# Side-chain swaps in a minibinder for a Thalassospira Crp/Fnr regulator

The target is a Crp/Fnr family transcriptional regulator from Thalassospira.

Target sequence: MSRRNLVAADYDLISNVAVMSAFSRPEVADMVSGTAVSIYPASQLLFNEGEAADKFFIVIKGQVRLFRILGDGRVTLFHLVAAGEPLAEAVMLAGQNYPVSAECAPGSEVVAISKTQFVTRLKADRAMIGRMMQSLIERERFFYQELHDLRQRSPMQRLAGFLLAQDGGDKLSVPKHVIANRIGVTPETFSRALRRLEDGGFIERDVDMTIRDRDGLSRFAQ

Starting binder sequence: MEEIKKLLAKILKKAKEEEAENGDDGGHSEYFYKVVEFFIQQAIEDEDEDDEDLEEFLDQLEELFSIRGLDEEFEEVARLIRRYRS

The predicted pose of the binder on its target:
Amino acid sequence: MSRRNLVAADYDLISNVAVMSAFSRPEVADMVSGTAVSIYPASQLLFNEGEAADKFFIVIKGQVRLFRILGDGRVTLFHLVAAGEPLAEAVMLAGQNYPVSAECAPGSEVVAISKTQFVTRLKADRAMIGRMMQSLIERERFFYQELHDLRQRSPMQRLAGFLLAQDGGDKLSVPKHVIANRIGVTPETFSRALRRLEDGGFIERDVDMTIRDRDGLSRFAQ
Amino acid sequence: MEEIKKLLAKILKKAKEEEAENGDDGGHSEYFYKVVEFFIQQAIEDEDEDDEDLEEFLDQLEELFSIRGLDEEFEEVARLIRRYRS
């Protein structure tokens, strides 16, 4: 691992990262003052699952693999973090441990920002705190609007839509737990929705499910 | 600060229950309310913050809580924040 100074292109990239986008270019420069770009010529761990999240990272070049080692020793790839993306900022601010391990690919370049450095700069300027709060408000508003849109559709409407979308005609042999998970309902809610569709004459149950009234089901799903 | 943490934990529990009813895995709210807790702690610990600065923070927190209709919960959190700052 070697280090290099930040250049203009690095500041541009960092300024566009979501967690940094609330700050002006001079504020970003002040935030990362005294920080260098770490260059990883070979594959190397950034952090292990369970370590205290005392810093977050911004990928400048290359990529970072997020992974977990399961109890039986298998490695599960969780996510790939690309250049221009942040890593671990929310878990760091939450005061939690890293939930997965992270490994740089060969040739990756990364900037690390410590919690202490980040918080010190936030405390030095209340305007930064205000902009971070506004970003949280916008994220919550967007998330809740998406969640509210999902609530507009009843479990029966979601089940009906799933059944209509299946390739295989009027007879279906998909396991019930797969269907419940796919449409996002509990097994109890799924059973009630299924019974209501059967009672309405839209489907018939025996070993498999059979659609008896596709046109009616289609109008109901709307 | 313990009282505020307990209130936020109750809010998180309700949020995750609502999200599960709509098929969400709850990952967003788990970290979101921990980050909110972080900013409340900073506001309480800021010895240089004047009354106008605190009220600006509380206005933002009120807007945040109102998104989910948590106005009563906001009033309790705000009361506790003002008490800790006095």

All structures and binding effects described here are predicted by computation, and none has been measured.

1. A colleague expects I67->R to make the starting binder, our first working design, bind more poorly. Do the predictions agree? Yes, and by a large margin. I67, on binder helix 3, lies against target I137, E140, R141 and Y144, whereas the arginine cannot be placed with confidence. A long, positive side chain probably suits this spot beside target R141 poorly, though there are no reliable new contacts to confirm it. I67 stays.

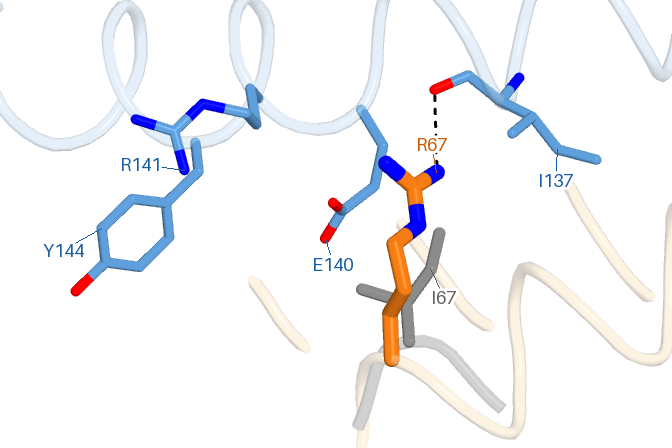
The I67->R swap among target I137, E140, R141 and Y144, with the old side chain in gray, the new one in orange and target residues in blue. In every panel, a dashed line is a polar contact in that particular model; the text goes by what most predictions agree on, which may be fewer bonds.

2. Is E49->D predicted to enhance affinity, reduce it or be neutral? It comes out neutral. In the binder loop between helices 2 and 3, E49 only grazes target R126, while aspartate rests against it and forms a salt bridge. Binder D46 and D53 already pair with that arginine, which may be why another acidic partner adds little. The swap is not kept.

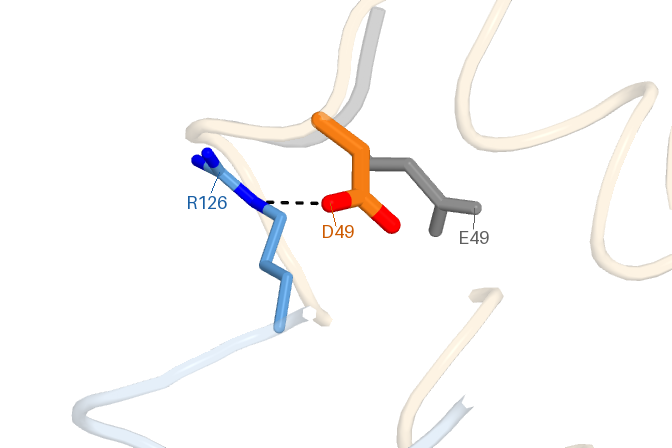
The E49->D swap beside target R126.

3. Does E49->L make the modelled association less stable? No, stability is about the same. Leucine makes fuller contact with target R126 than the glutamate does, but elsewhere binder E18 loses its hydrogen bond and packing with target Y144. These changes may cancel, or both may matter little. The working design is unchanged.

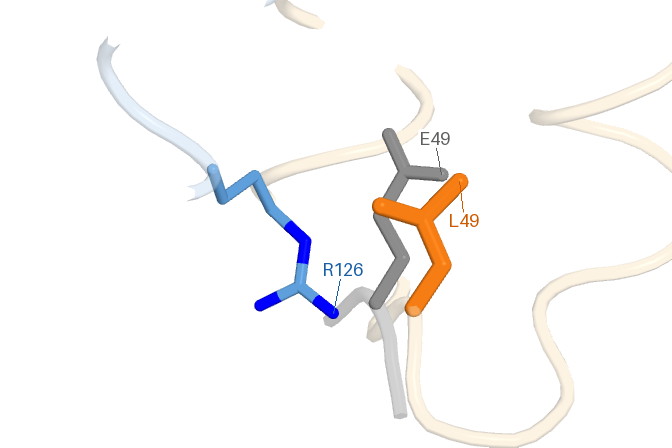
The E49->L swap beside target R126.

4. Where does E19->V/F38->E stand relative to the working design in predicted binding? Far behind it. On binder helix 1, E19 lies against target F143 and L147, which valine hardly reaches, and binder D24 also loses touch with F143. On helix 2, F38 meets target L93 and V119, while glutamate finds no lasting partner. Putting a charge against that hydrophobic patch is a plausible cause, but this step cannot separate the two swaps. Both are dropped.

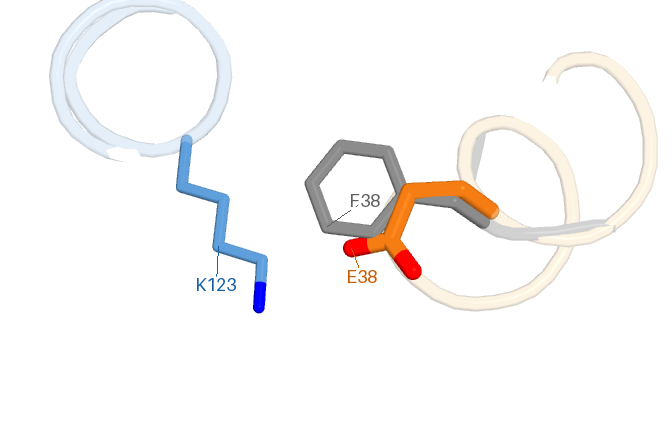
The F38->E swap near target K123, with the old binder overlaid on the new pose.

5. Would F57->L/Q60->W be worth keeping for binding? Not especially, as predicted binding barely changes. Both positions are on binder helix 3. Leucine gives up most of the contact F57 has with target M133. Tryptophan loses the hydrogen bond from Q60 to the backbone of target G130, but spreads over target I129, G130, M133 and I137. Among other shifts, target R126 gains salt bridges to binder E49 and E56 and loses the one to D46. Gains and losses may balance, and neither swap is adopted.

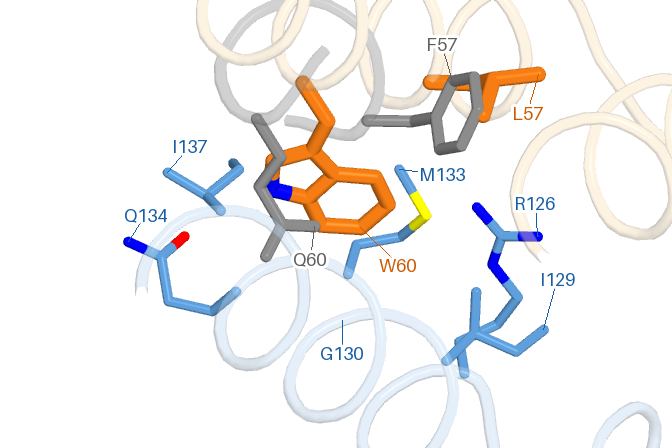
The F57->L/Q60->W swaps with target R126, I129, G130, M133, Q134 and I137.

6. Does I67->L reduce the binder's predicted affinity? Yes, it does. Leucine keeps the contacts with target E140 and R141 but loses I137 and Y144. Binder E18 and E19 also let go of target Y144 and F143, respectively, although binder L64 gains target L136. Since leucine and isoleucine are equal in size and both hydrophobic, the result suggests that shape matters here. I67 is retained.

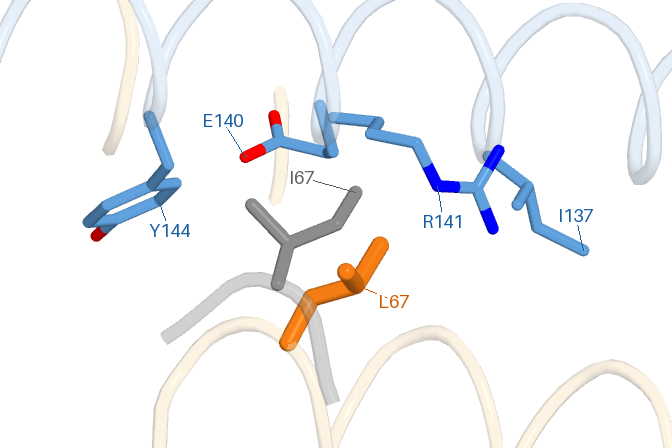
The I67->L swap among target I137, E140, R141 and Y144.

7. Is it true, as a colleague suspects, that H28->R is predicted to bind more poorly than the working design? No, it is predicted to bind more strongly. H28, on binder helix 2, hydrogen-bonds to target E140 and leans on F143. Arginine keeps the F143 contact and forms a salt bridge with E140. Its dependable positive charge probably suits the acid better, enough to outweigh binder D24 slipping off target F143. R28 joins the working design.

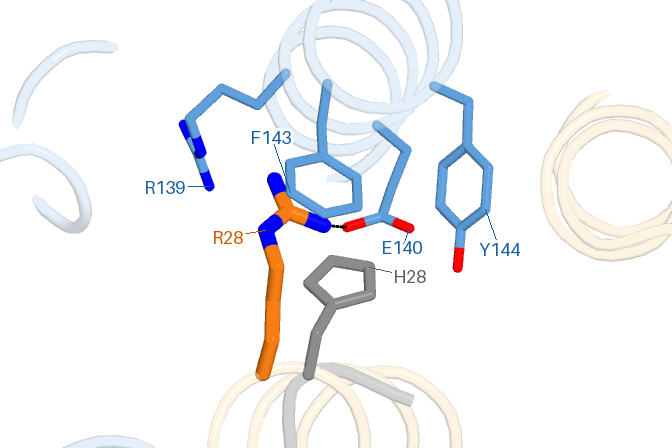
The H28->R swap with target R139, E140, F143 and Y144.

8. How should E63->V be classed: affinity-enhancing, affinity-reducing or neutral? It is computed to be affinity-reducing. E63, on binder helix 3, touches target I137 and forms a salt bridge with R141. Valine preserves only the I137 contact, so the missing charge pair is the likely cost. E63 stays.

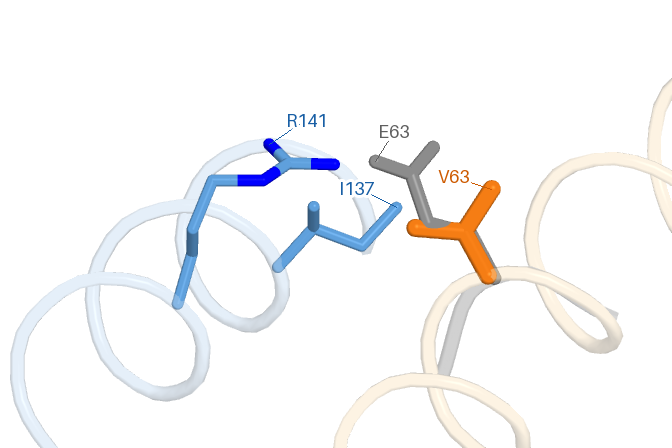
The E63->V swap beside target I137 and R141.

9. Does K34->N destabilise the modelled complex? No, the association is predicted to become more stable. K34, on binder helix 2, lies along target A90, V91, A94 and Q96. The shorter asparagine gives up V91, stays against both alanines and hydrogen-bonds to Q96. An amide can both donate and accept hydrogen bonds, and this pairing seems to be worth more than the reach of a flexible lysine. N34 is carried forward with R28.

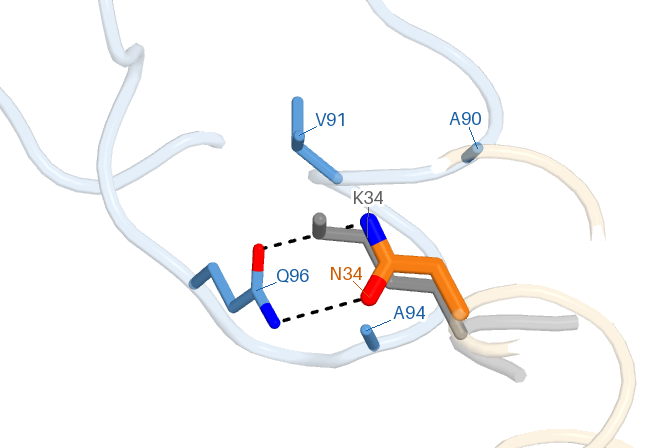
The K34->N swap with target A90, V91, A94 and Q96.

10. Where do the predictions place Q42->M against the working design? Level with it. Q42, on binder helix 2, contacts target I129, and methionine extends that contact to V119 and K123. The wider footprint brings no clear advantage, and the contacts do not show why. Q42 remains.

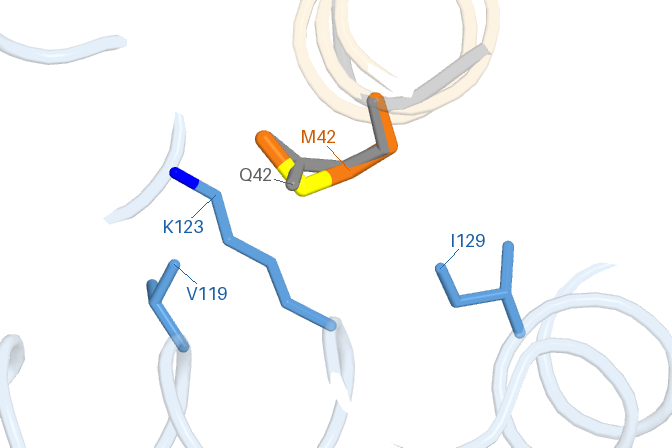
The Q42->M swap with target V119, K123 and I129.

11. If E49->A/Q60->R were adopted, would it be worth keeping? Yes, predicted binding improves. In the binder loop, alanine only brushes target R126, just as the glutamate does. On helix 3, arginine keeps the contacts of Q60 with target M133 and I137, and rests against G130 without the glutamine's hydrogen bond to its backbone. These contacts offer no clear explanation, and this step gives neither swap the credit alone. Both enter the working design.

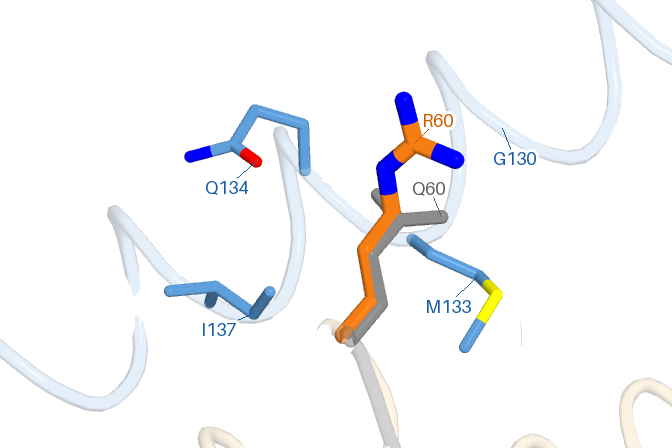
The Q60->R swap with target G130, M133, Q134 and I137.

12. Does F39->Y lower the computed affinity? Yes, sharply. F39, on binder helix 2, sits among target I129, M132 and M133. Tyrosine keeps the methionines but loses I129, while binder R60 gains a hydrogen bond to the backbone of target G130. The added hydroxyl probably disturbs a close fit in these nonpolar surroundings. F39 stays.

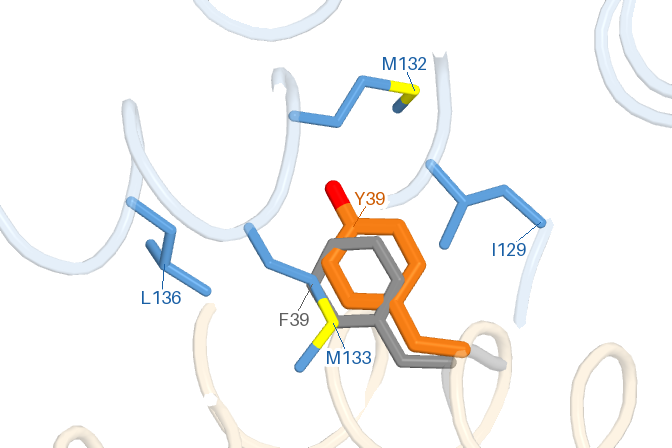
The F39->Y swap among target I129, M132, M133 and L136.

13. A colleague thinks A43->I will bind more poorly than the working design. Does the prediction bear that out? Yes, it does. Neither side chain at this position on binder helix 2 makes a persistent contact with the target, so the interface contacts do not explain the loss. One possibility is that the bulkier, β-branched isoleucine unsettles the binder's own structure. A43 is kept.

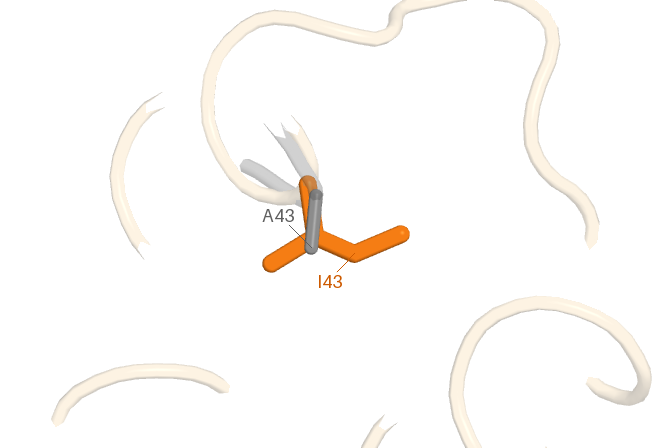
The A43->I swap, with no target residue near enough to be drawn.

14. Is F39->L enhancing, reducing or neutral for predicted affinity? It is strongly reducing. Leucine touches the same target residues as phenylalanine: I129, M132 and M133. Elsewhere, binder Y31 loses its hydrogen bond to target E89, and binder V35 and I67 lose target A90 and I137, respectively, while binder F38 and L64 pick up target F118 and M133. The interface may be shifting around a smaller side chain. Together with step 12, this suggests a site matched to the size and shape of phenylalanine, which is retained.

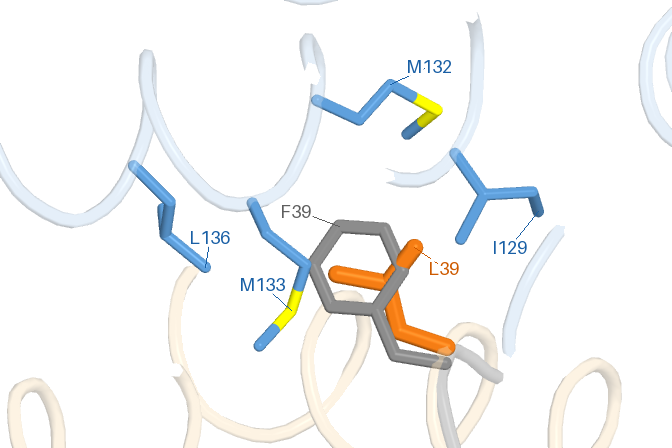
The F39->L swap among target I129, M132, M133 and L136.

15. Is the modelled association less stable with D24->E? No, it is about as stable as before. D24, in the loop after binder helix 1, has no consistent target partner in the working design, and the longer glutamate only just reaches target R151. So glancing an approach probably contributes little, even between opposite charges. D24 stays.

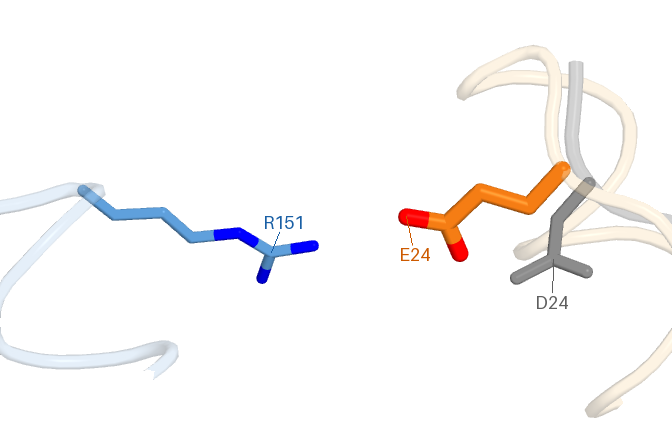
The D24->E swap near target R151.

16. How does F38->I compare with the working design in predicted binding? It falls far behind. F38 now lies against target L93, V119 and L122, whereas isoleucine touches V119 and K123. Its neighbours on binder helix 2 rearrange: Y31 leaves target E89 for L93, N34 loses target A90 but hydrogen-bonds to the backbone of A94, and E30 gains a hydrogen bond to target Q96. Hydrophobicity alone seems insufficient, and the ring's reach across the patch probably matters, a reading that also fits step 4. F38 is kept.

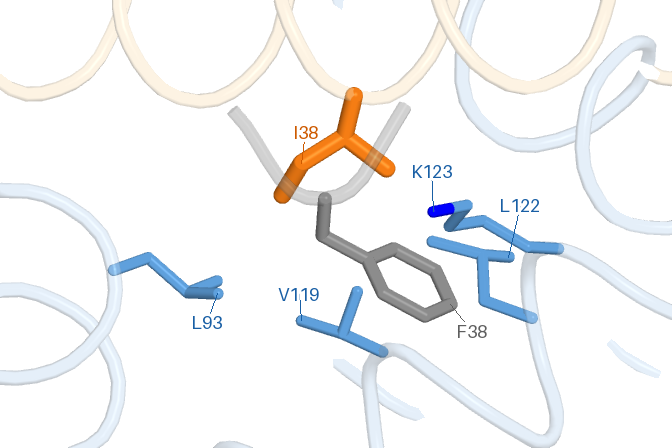
The F38->I swap with target L93, V119, L122 and K123.

17. With A49 and R60 now in the binder, would Q42->M be worth adopting? Not really, since computed binding hardly moves. As in step 10, methionine adds target V119 and K123 to the glutamine's contact with I129. The repeat suggests that this position accepts either side chain, and the working design keeps Q42.

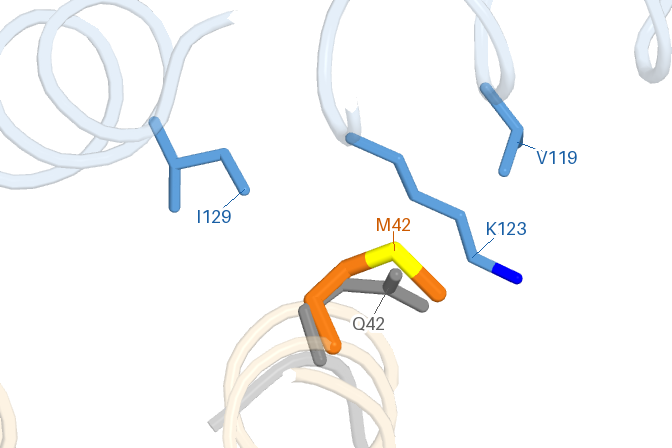
The Q42->M swap beside target V119, K123 and I129.

18. Does the reversal R60->Q reduce predicted affinity? No, it leaves it about as it is. Glutamine restores the hydrogen bond to the backbone of target G130 and keeps the contacts with M133 and I137. Arginine alone is therefore unlikely to explain the gain in step 11. Binder A49 may contribute, or small effects at both positions may add up, but the contacts do not settle it. R60 remains.

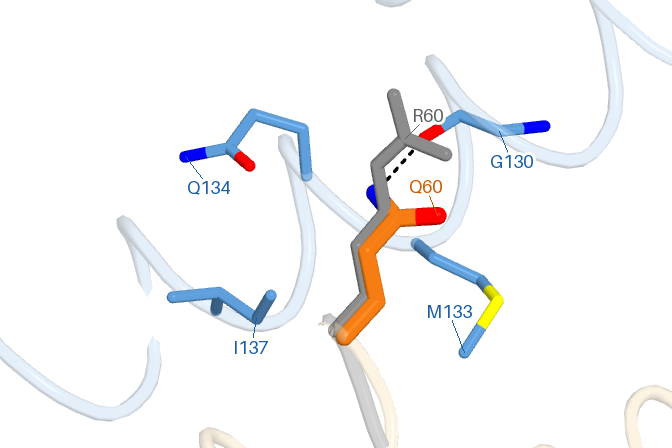
The R60->Q swap with target G130, M133, Q134 and I137.

The best design overall carries H28->R/K34->N/E49->A/Q60->R. It is predicted to bind far better than the starting binder, and its interface is modelled with confidence.

Final binder sequence: MEEIKKLLAKILKKAKEEEAENGDDGGRSEYFYNVVEFFIQQAIEDEDADDEDLEEFLDRLEELFSIRGLDEEFEEVARLIRRYRS

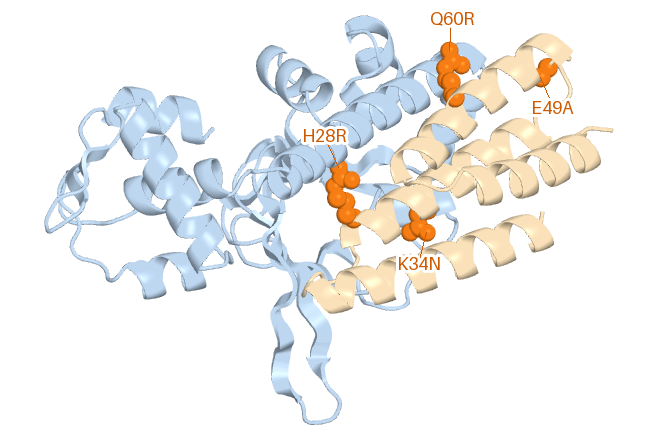
The whole final complex, with the target in pale blue, the binder in pale orange and the side chains that differ from the start as orange spheres.

For this target, the predictions favor a closely fitted hydrophobic centre presented by binder helices 2 and 3. They prefer phenylalanine at binder position 38, against target L93, V119 and L122, and again at 39, against target I129, M132 and M133. At binder position 67 they prefer isoleucine, which reaches both target I137 and Y144.

Around that centre, they favor matched polar partners: binder R28 for target E140, binder E63 for target R141, and binder N34 for target Q96. The final model also pairs binder Y31 with target E89, binder E45 with target K123, binder D46 and D53 with target R126, and binder R68 with target E140, though no step tests those positions. Binder positions 24, 42, 49 and 60 appear more tolerant, and extra contacts there do not reliably improve predicted binding.

The predictions argue against putting charge into the hydrophobic centre, removing the acid at binder position 63, or enlarging binder A43 to isoleucine. They also disfavor seemingly conservative swaps at binder F38, F39 and I67, where shape appears to matter as well as hydrophobicity.